# A nanobody against SdhE, replacement by replacement

The starting design was a nanobody that sat across two neighbouring patches of its target, the FAD assembly factor SdhE from Parvibaculum sedimenti. Nothing here was measured; all structures and outcomes were computed predictions.

Target sequence: MAENPPTDHDIRLRRLKFRSWHRGIKEMDLILGHFADEMLDSLAPADLDDYERLIEIQDITLYNWISGHEKVPAEFETSVFNRIRSAQHLKTALWQQNG

Starting nanobody: QVQLVESGGGLVQAGGSLRLSCAASGRTEDIYLRGWFRQAQGKEREFVATIFRRLGTTYYTNSVKGRFTISRDDATNTVYLQMNSLKPEDTAIYYCAAKGSEYDSSSGKKKYILYWGQGTQVTVSS

Computed backbone of the complex, before any changes:
Amino acid sequence: MAENPPTDHDIRLRRLKFRSWHRGIKEMDLILGHFADEMLDSLAPADLDDYERLIEIQDITLYNWISGHEKVPAEFETSVFNRIRSAQHLKTALWQQNG
Amino acid sequence: QVQLVESGGGLVQAGGSLRLSCAASGRTEDIYLRGWFRQAQGKEREFVATIFRRLGTTYYTNSVKGRFTISRDDATNTVYLQMNSLKPEDTAIYYCAAKGSEYDSSSGKKKYILYWGQGTQVTVSS
């Protein structure tokens, strides 16, 4: 018997990916969107929860945290945030033809 | 459309510094990403550094992090690569790159365009 239907998790991931790509600033679309496409399917449940909270933050605030212009609040200084800030997902992906 | 012209390459001894420049001209308003790549003889072109136009976020390949700094001057539409603590393995042709988008009226969708400069040689001798 099924404990969690796969469609609920799939729906959540699709929504998070959509929200990651549909910010108000192109730069934030690319930073978060590429992370979501590369990493969200493999995140542990707690990391996914942390990501979901993170993307509710306004783009300018996220930029200031990522760039180091502002100190990151402790509750957002998570493993997933540090992975986004490291930008490993962005190096060559930004330069691919389609986005 | 957009033209990119690199300058500032040359011969330098190991441990030295060079500053590369990349001036952009033409319709640059839709450029959202600028960067640098390099290609050593006999190797594939590799990513070096990126800077976003609007917020200025920067990213680097691991081998240059801490030694190279990408920056920009919006008044002159120029992007720079400051290269410090140069090593012989940094020897390569350095290409600046830019990426933009344009509205394609025939399809009604955004079209992404990648521009390259001509390249400038950097040679680091021991």
């Amino acid at each position: 018997m099924a404990e969690n239907p796969p469609t609920d998790h799939d729906i959540r991931l699709r929504r998070l990916k959509f929200r990651s790509w549909h910010r108000g600033i192109k730069e934030m679309d690319l930073i978060l969107g590429h992370f979501a496409d590369e990493m969200l399917d493999s995140l542990a449940p707690a990391d996914l929860d942390d990501y979901e909270r993170l993307i509710e933050i306004q783009d300018i605030t996220l930029y200031n945290w990522i760039s180091g212009h502002e100190k990151v609040p402790a509750e957002f200084e998570t493993s997933v945030f540090n992975r986004i800030r490291s930008a490993q997902h962005l190096k060559t992906a930004l330069w691919q033809q389609n986005g | 459309q957009v033209q990119l012209v690199e300058s500032g390459g040359g011969l330098v001894q190991a441990g030295g510094s060079l500053r590369l420049s990349c001036a952009a001209s033409g319709r640059t308003e839709d450029i959202y990403l600028r960067g640098w790549f390099r290609q050593a003889q006999g190797k594939e072109r590799e990513f070096v550094a990126t800077i976003f136009r609007r917020l200025g976020t920067t990213y680097y390949t691991n081998s240059v992090k801490g030694r190279f700094t990408i920056s920009r001057d919006d008044a002159t539409n120029t992007v720079y690569l400051q290269m410090n603590s140069l090593k012989p393995e940094d020897t390569a042709i350095y290409y600046c790159a830019a990426k933009g988008s344009e509205y394609d009226s025939s399809s009604g969708k955004k079209k992404y365009i990648l521009y390259w400069g001509q390249g400038t040689q950097v040679t680091v001798s021991s």

Numbering runs sequentially along each chain, without an antibody scheme. At one patch, target Trp95 lay among nanobody Leu33, Phe37, Phe47, Ala97, Lys99 and Leu114 and hydrogen-bonded to Thr50. At the other, nanobody Tyr32 and Phe52 covered the helical stretch bearing target Lys26, Glu27 and Leu30. Each mutant carried replacements in the nanobody and was compared with its parent, the best design so far, or incumbent.

## CDR2 and the surroundings of target Trp95

The first mutant had glutamine in place of Gly35, histidine in place of Phe52 and phenylalanine in place of Tyr59. Predicted affinity fell. Phe52 had rested against target Glu27, Leu30, Ile31 and Leu94, and Tyr59 against Ala87 and Leu90. No reliable pose emerged to show what went missing, though glutamine may have crowded target Trp95.

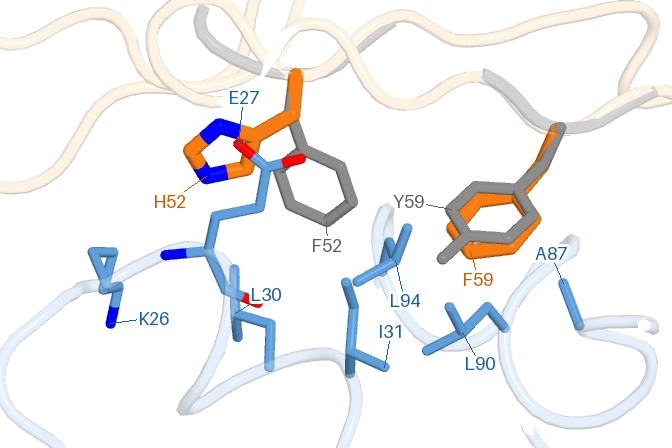
Histidine in place of Phe52 and phenylalanine in place of Tyr59, overlaid on the earlier pose near target Leu30 and Leu90, with old side chains gray, new ones orange and target residues blue. Throughout, dashed lines are the polar contacts of just the one model drawn; the description keeps to bonds found in a majority of the models.

With alanine in place of Lys99 and tyrosine in place of Leu114, predicted binding was weaker. Both original residues had touched target Trp95, and the lysine had hydrogen-bonded to the backbone of target Leu94 and Gln96. The new pose was uncertain, but a methyl group cannot supply those bonds.

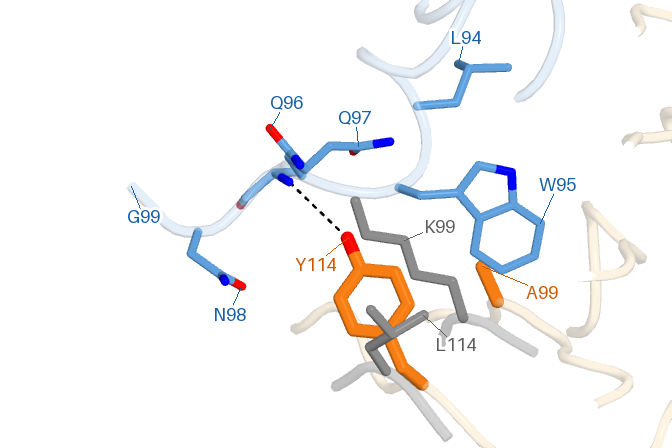
Alanine in place of Lys99 and tyrosine in place of Leu114, beside target Leu94, Trp95 and Gln96.

Next came phenylalanine in place of Tyr32, methionine in place of Arg34 and aspartate in place of Phe52. Predicted affinity rose sharply, and this became the incumbent. The pose shifted: Asp52 hydrogen-bonded to target Tyr63, nanobody Arg54 formed a salt bridge with target Glu27, and Leu55 gave up its backbone hydrogen bonds while reaching target His69. Phe32 added contact with Glu27, whereas Met34, like the arginine, only grazed Trp95. Asp52 lay near the like-charged Glu27, a cost Arg54 may have offset. CDR2 appeared to have traded hydrophobic packing for a polar network, although no single replacement could be credited.

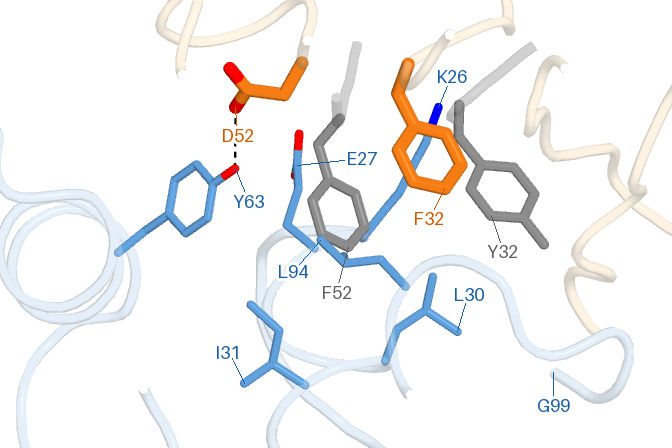
Aspartate in place of Phe52 and phenylalanine in place of Tyr32, with target Lys26, Glu27, Leu30 and Tyr63.

Proline in place of Arg54, with asparagine in place of Ser101, was expected to give a much weaker binder. Arg54 had lain along target Ile25 and Tyr63 while pairing with Glu27, and Ser101 had touched Lys26. The mutant could not be placed reliably, but losing the positive charge plausibly left nanobody Asp52 and target Glu27 repelling each other.

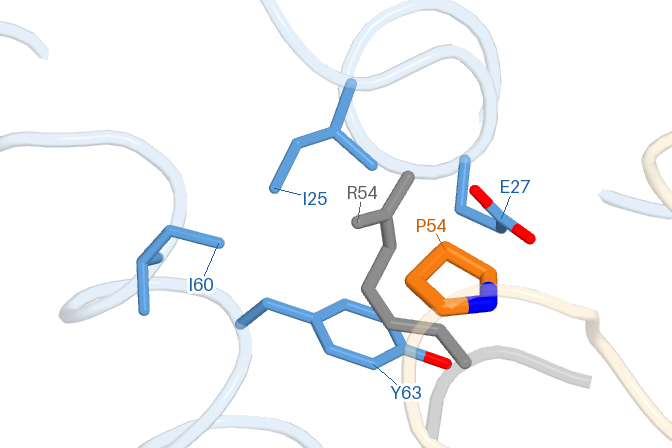
Proline in place of Arg54, near target Ile25, Glu27 and Tyr63.

## CDR3 and the target loop around Arg23

Serine in place of Gly100 was combined with arginine in place of both Lys109 and Lys110. Predicted binding was stronger, and all three were carried forward. Arg109 settled against target Trp21 and His22, where lysine had made no lasting contact. Arg110 kept the salt bridge to target Asp29, lay along Ile25 and Lys26, and hydrogen-bonded to the backbone of Arg23 and Gly24. Arginine's flat guanidinium group suits aromatic neighbours and can donate to several acceptors at once, which may explain the gain. Ser100 had no consistent target partner.

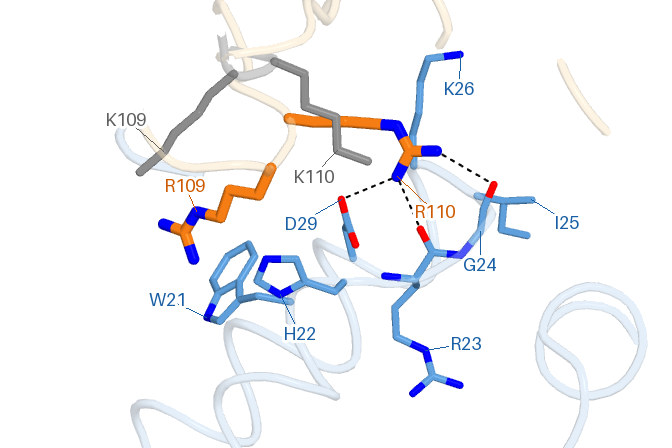
Arginine in place of Lys109 and Lys110, beside target Trp21, His22, Arg23, Gly24 and Asp29.

## The contacts around target Lys26 and Trp95

Arginine in place of Phe32, asparagine in place of Ala97 and phenylalanine in place of Ala98 made predicted affinity fall steeply. Phe32 had covered target Lys26 and Leu30, and Ala97 had adjoined Trp95. With no dependable pose, repulsion from Lys26 and crowding of Trp95 were only possible explanations.

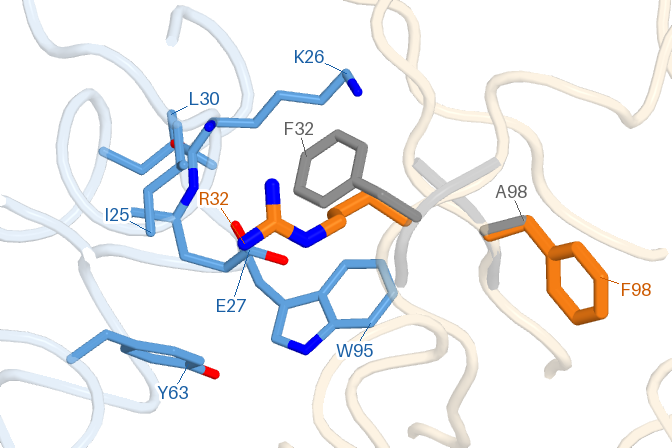
Arginine in place of Phe32 and phenylalanine in place of Ala98, overlaid on the earlier pose with target Lys26, Leu30 and Trp95.

Another mutant carried asparagine in place of Thr50, arginine in place of Ser101 and leucine in place of Tyr112. Its predicted binding was far weaker, and its pose unresolved. Thr50 had hydrogen-bonded to target Trp95, and Tyr112 to target Asp29 and the Lys26 backbone. Leucine lacks tyrosine's hydroxyl, and Arg101 would probably have brought positive charge close to Lys26.

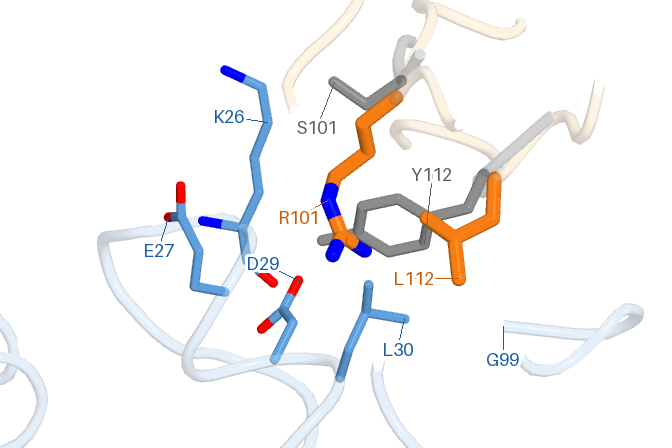
Leucine in place of Tyr112 and arginine in place of Ser101, overlaid on the earlier pose near target Lys26 and Asp29.

With tyrosine in place of Phe32, glutamine in place of Gly35 and serine in place of Thr57, predicted affinity fell greatly. No convincing pose was found. Tyr32 had been accommodated in the starting pose, while Thr57 had come to rest on target Ser67 and His69. Gln35 had now appeared in two losing mutants, suggesting limited room beside target Trp95 without proving it.

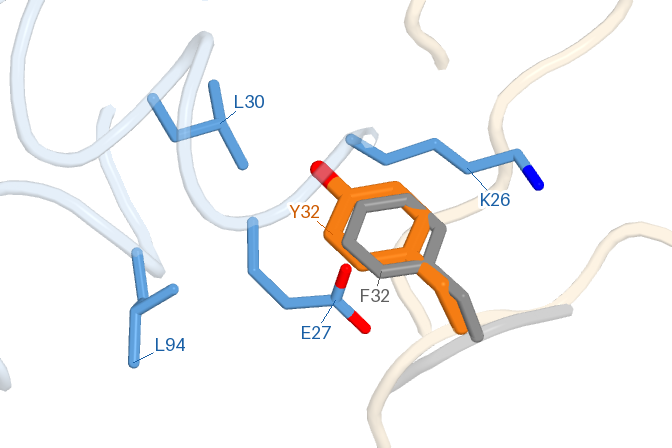
Tyrosine in place of Phe32, overlaid on the earlier pose near target Lys26, Glu27 and Leu30.

The mutant with isoleucine in place of Tyr59 and phenylalanine in place of Ala97 was expected to be a far weaker binder. Tyr59 had met target Leu90, and Ala97 had lined the site for Trp95. The new arrangement was unclear, but a phenyl ring might have occupied space the tryptophan needed.

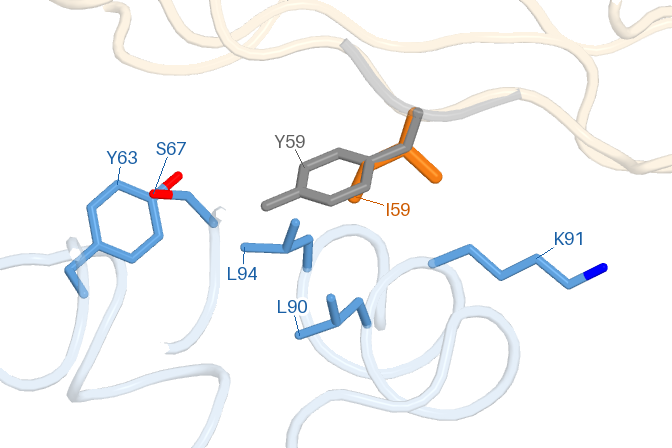
Isoleucine in place of Tyr59, overlaid on the earlier pose near target Leu90, Lys91 and Leu94.

Tryptophan in place of Ser101 and glutamine in place of Tyr112 left predicted binding much weaker. The tyrosine had spanned target Lys26, Asp29, Leu30 and Gly99. Glutamine can hydrogen-bond but offers no comparable ring surface, and tryptophan may have been too large beside Lys26. There was no trustworthy pose to distinguish these ideas.

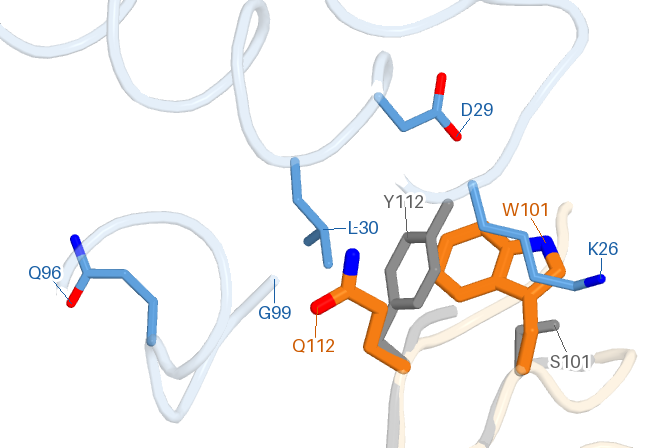
Glutamine in place of Tyr112 and tryptophan in place of Ser101, overlaid on the earlier pose with target Lys26, Asp29 and Leu30.

## Target Asp29, Glu27 and their neighbours

Glutamine in place of Phe32, serine in place of Thr50 and proline in place of Arg110 brought a large fall in predicted affinity. In a shifted pose, Gln32 lacked the contact with target Leu30, and Ser50 touched Trp95 without a hydrogen bond. Pro110 reached target Trp21 and Asn98 but gave up arginine's bonds to Arg23, Gly24 and Asp29, apparently a poor exchange.

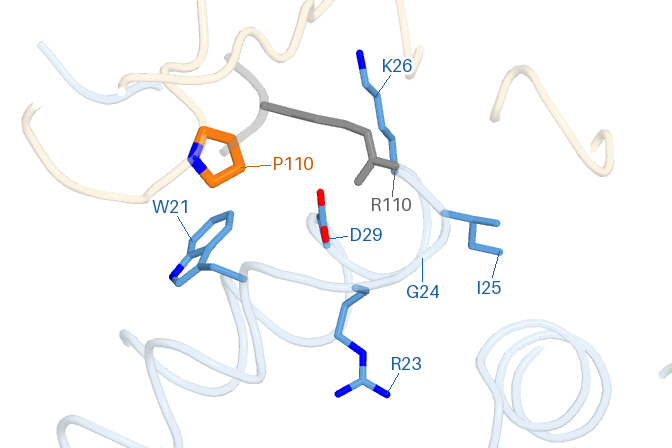
Proline in place of Arg110, with target Trp21, Arg23, Gly24 and Asp29.

For isoleucine in place of Leu55, phenylalanine in place of Arg109 and tryptophan in place of Tyr112, predicted binding was far weaker. Leu55 had leaned on target Tyr63 and His69, and Arg109 on Trp21 and His22. The pose was undetermined, but tryptophan probably could not reproduce tyrosine's hydrogen-bond geometry at target Asp29, despite also being aromatic.

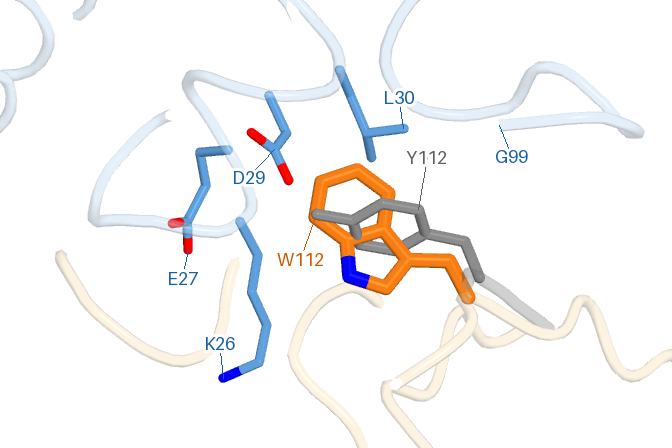
Tryptophan in place of Tyr112, overlaid on the earlier pose near target Lys26, Asp29 and Leu30.

Serine in place of Asp52 was paired with aspartate in place of Arg110, and predicted affinity fell. Ser52 hydrogen-bonded to target Glu27, removing a like-charge pairing, but the bond to Tyr63 disappeared, as did nanobody Arg54's salt bridge. Asp110 paired with target Lys26, yet sat near the negative Asp29 and lacked arginine's bonds to the loop backbone. The new contacts seemed not to repay those lost.

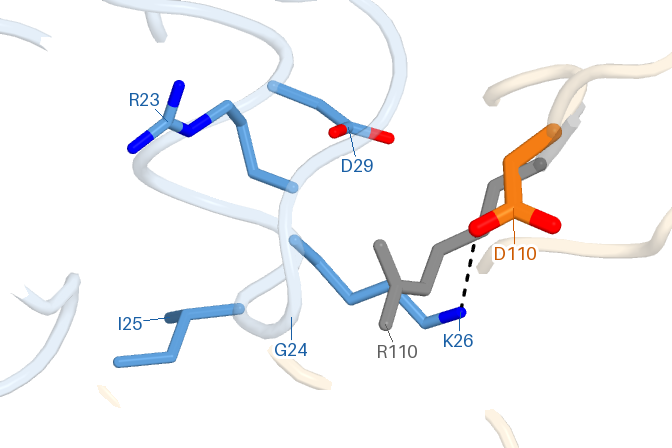
Aspartate in place of Arg110, near target Arg23, Gly24, Lys26 and Asp29.

Serine in place of Thr50 was paired with glycine in place of Ser101, and predicted affinity rose, making this the incumbent. Ser50 stayed against target Trp95 without threonine's hydrogen bond. The Gly101 backbone hydrogen-bonded to target Lys26, which also gained a salt bridge and a backbone hydrogen bond from nanobody Asp30. Removing the side chain at 101 may have let Lys26 settle between CDR1 and CDR3, though neither replacement was tested alone.

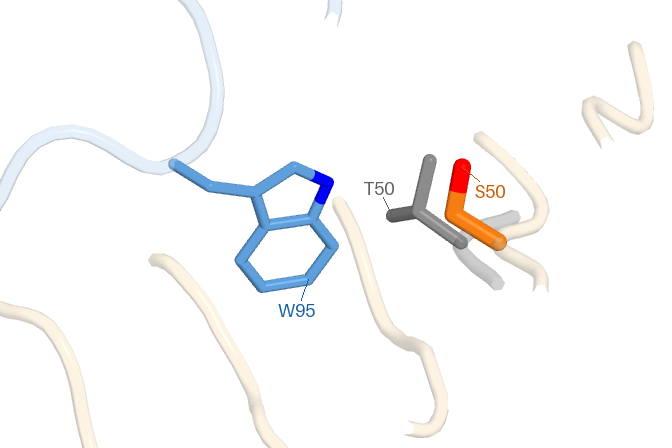
Serine in place of Thr50, beside target Trp95.

Glycine in place of Thr57, leucine in place of Arg110 and alanine in place of Tyr112 were expected to make a much weaker binder. Thr57 had touched target Ser67, and the other two had both bonded to Asp29. No credible pose remained, plausibly because that carboxylate had lost both partners.

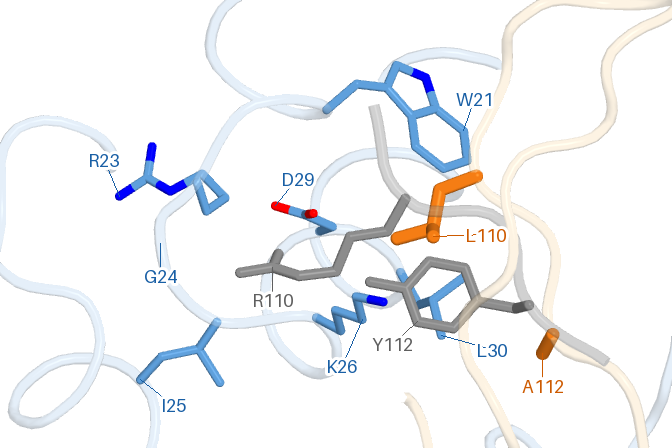
Leucine in place of Arg110 and alanine in place of Tyr112, with target Lys26, Asp29 and Leu30.

With alanine in place of Asp30, threonine in place of Asp52 and tryptophan in place of Ala98, predicted binding was weaker. Ala30 kept its backbone bond to target Lys26 but lost the salt bridge. Thr52 merely brushed target Glu27 and Tyr63, and Trp98 found no stable partner. Nanobody Arg54 again lost its salt bridge to Glu27, suggesting that Asp52 had helped position it.

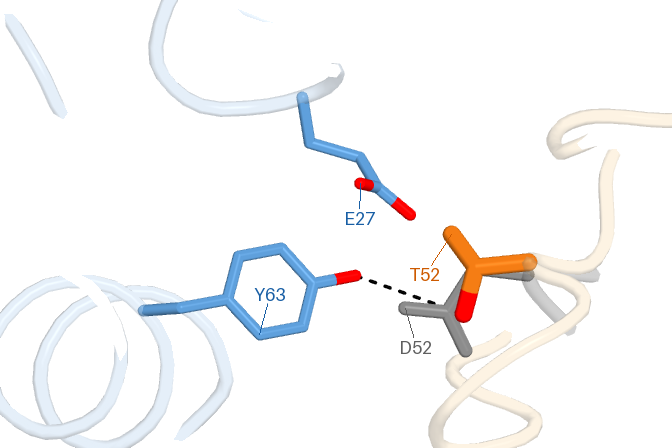
Threonine in place of Asp52, near target Glu27 and Tyr63.

A further mutant had glutamate in place of Asp30, proline in place of Gly101 and glutamine in place of Arg110. Predicted affinity fell sharply. Neither Glu30 nor Pro101 held target Lys26, and Gln110 only skimmed Ile60. The nanobody shifted, its Phe32 moving to target Tyr63 and His69, perhaps because several anchors around Lys26 had gone together.

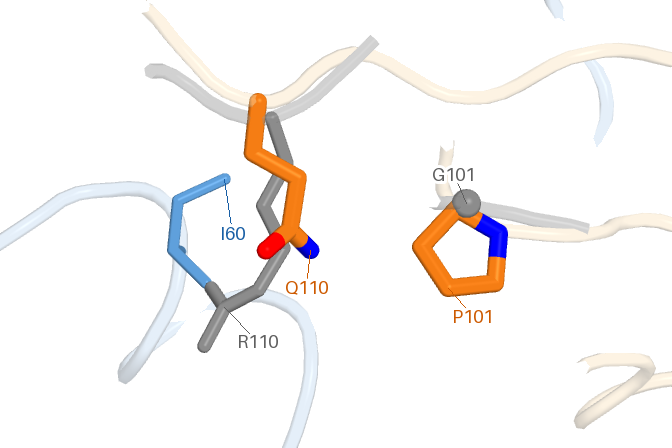
Glutamine in place of Arg110 and proline in place of Gly101, with target Ile60 and the old nanobody overlaid on the new pose.

Leucine in place of Lys99 and tryptophan in place of Arg110 made predicted binding far weaker. Lys99 had bonded to the target backbone at Leu94 and Gln96, and Arg110 at Arg23 and Gly24. The mutant gave no reliable pose, but hydrophobic bulk was probably a poor substitute for these charged donors.

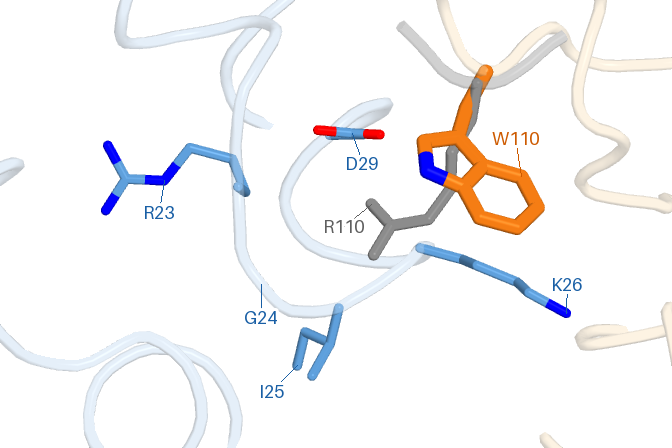
Tryptophan in place of Arg110, overlaid on the earlier pose near target Arg23, Gly24 and Asp29.

## The whole interface

The best design overall was the mutant that introduced Ser50 with Gly101, retaining Phe32, Met34, Asp52, Ser100, Arg109 and Arg110. Its interface was modelled with confidence, and it was expected to be a far stronger binder than the starting nanobody.

Final nanobody: QVQLVESGGGLVQAGGSLRLSCAASGRTEDIFLMGWFRQAQGKEREFVASIDRRLGTTYYTNSVKGRFTISRDDATNTVYLQMNSLKPEDTAIYYCAAKSGEYDSSSGRRKYILYWGQGTQVTVSS

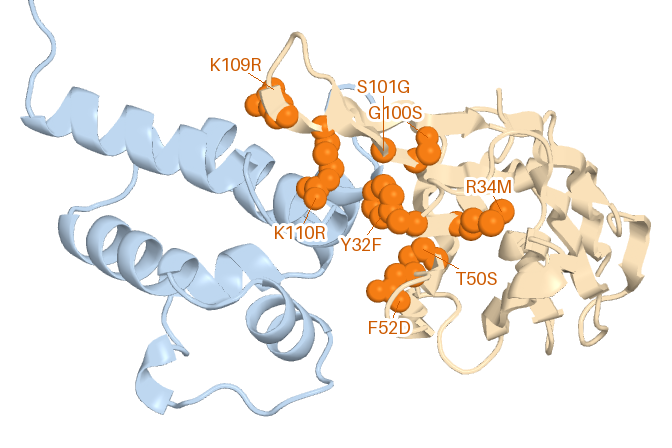
The final complex, with the target pale blue, the nanobody pale orange and side chains that differ from the start as orange spheres.

Because replacements always came in groups, preferences at individual positions remained inferences. Around target Trp95, the predictions favored a hydrophobic lining of nanobody Leu33, Phe37, Phe47 and Leu114, small residues at 35, 50 and 97, and Lys99 to bond with the adjacent target backbone.

From target Trp21 to Leu30, they favored nanobody arginines at 109 and 110 for the loop and Asp29, and tyrosine at 112 for both packing and hydrogen bonds. Target Lys26 was best served by nanobody Asp30, Phe32 and Gly101, which supplied an acid, a ring and an accessible backbone. At target Glu27 and Tyr63, nanobody Asp52 and Arg54 were favored as a pair.

The predictions argued against crowding target Trp95, placing bulk or positive charge at nanobody position 101, and giving up Lys99, Arg110 or Tyr112. They also cautioned against removing Asp52 merely because it sat near another acid, since Arg54's salt bridge vanished in both mutants that did so.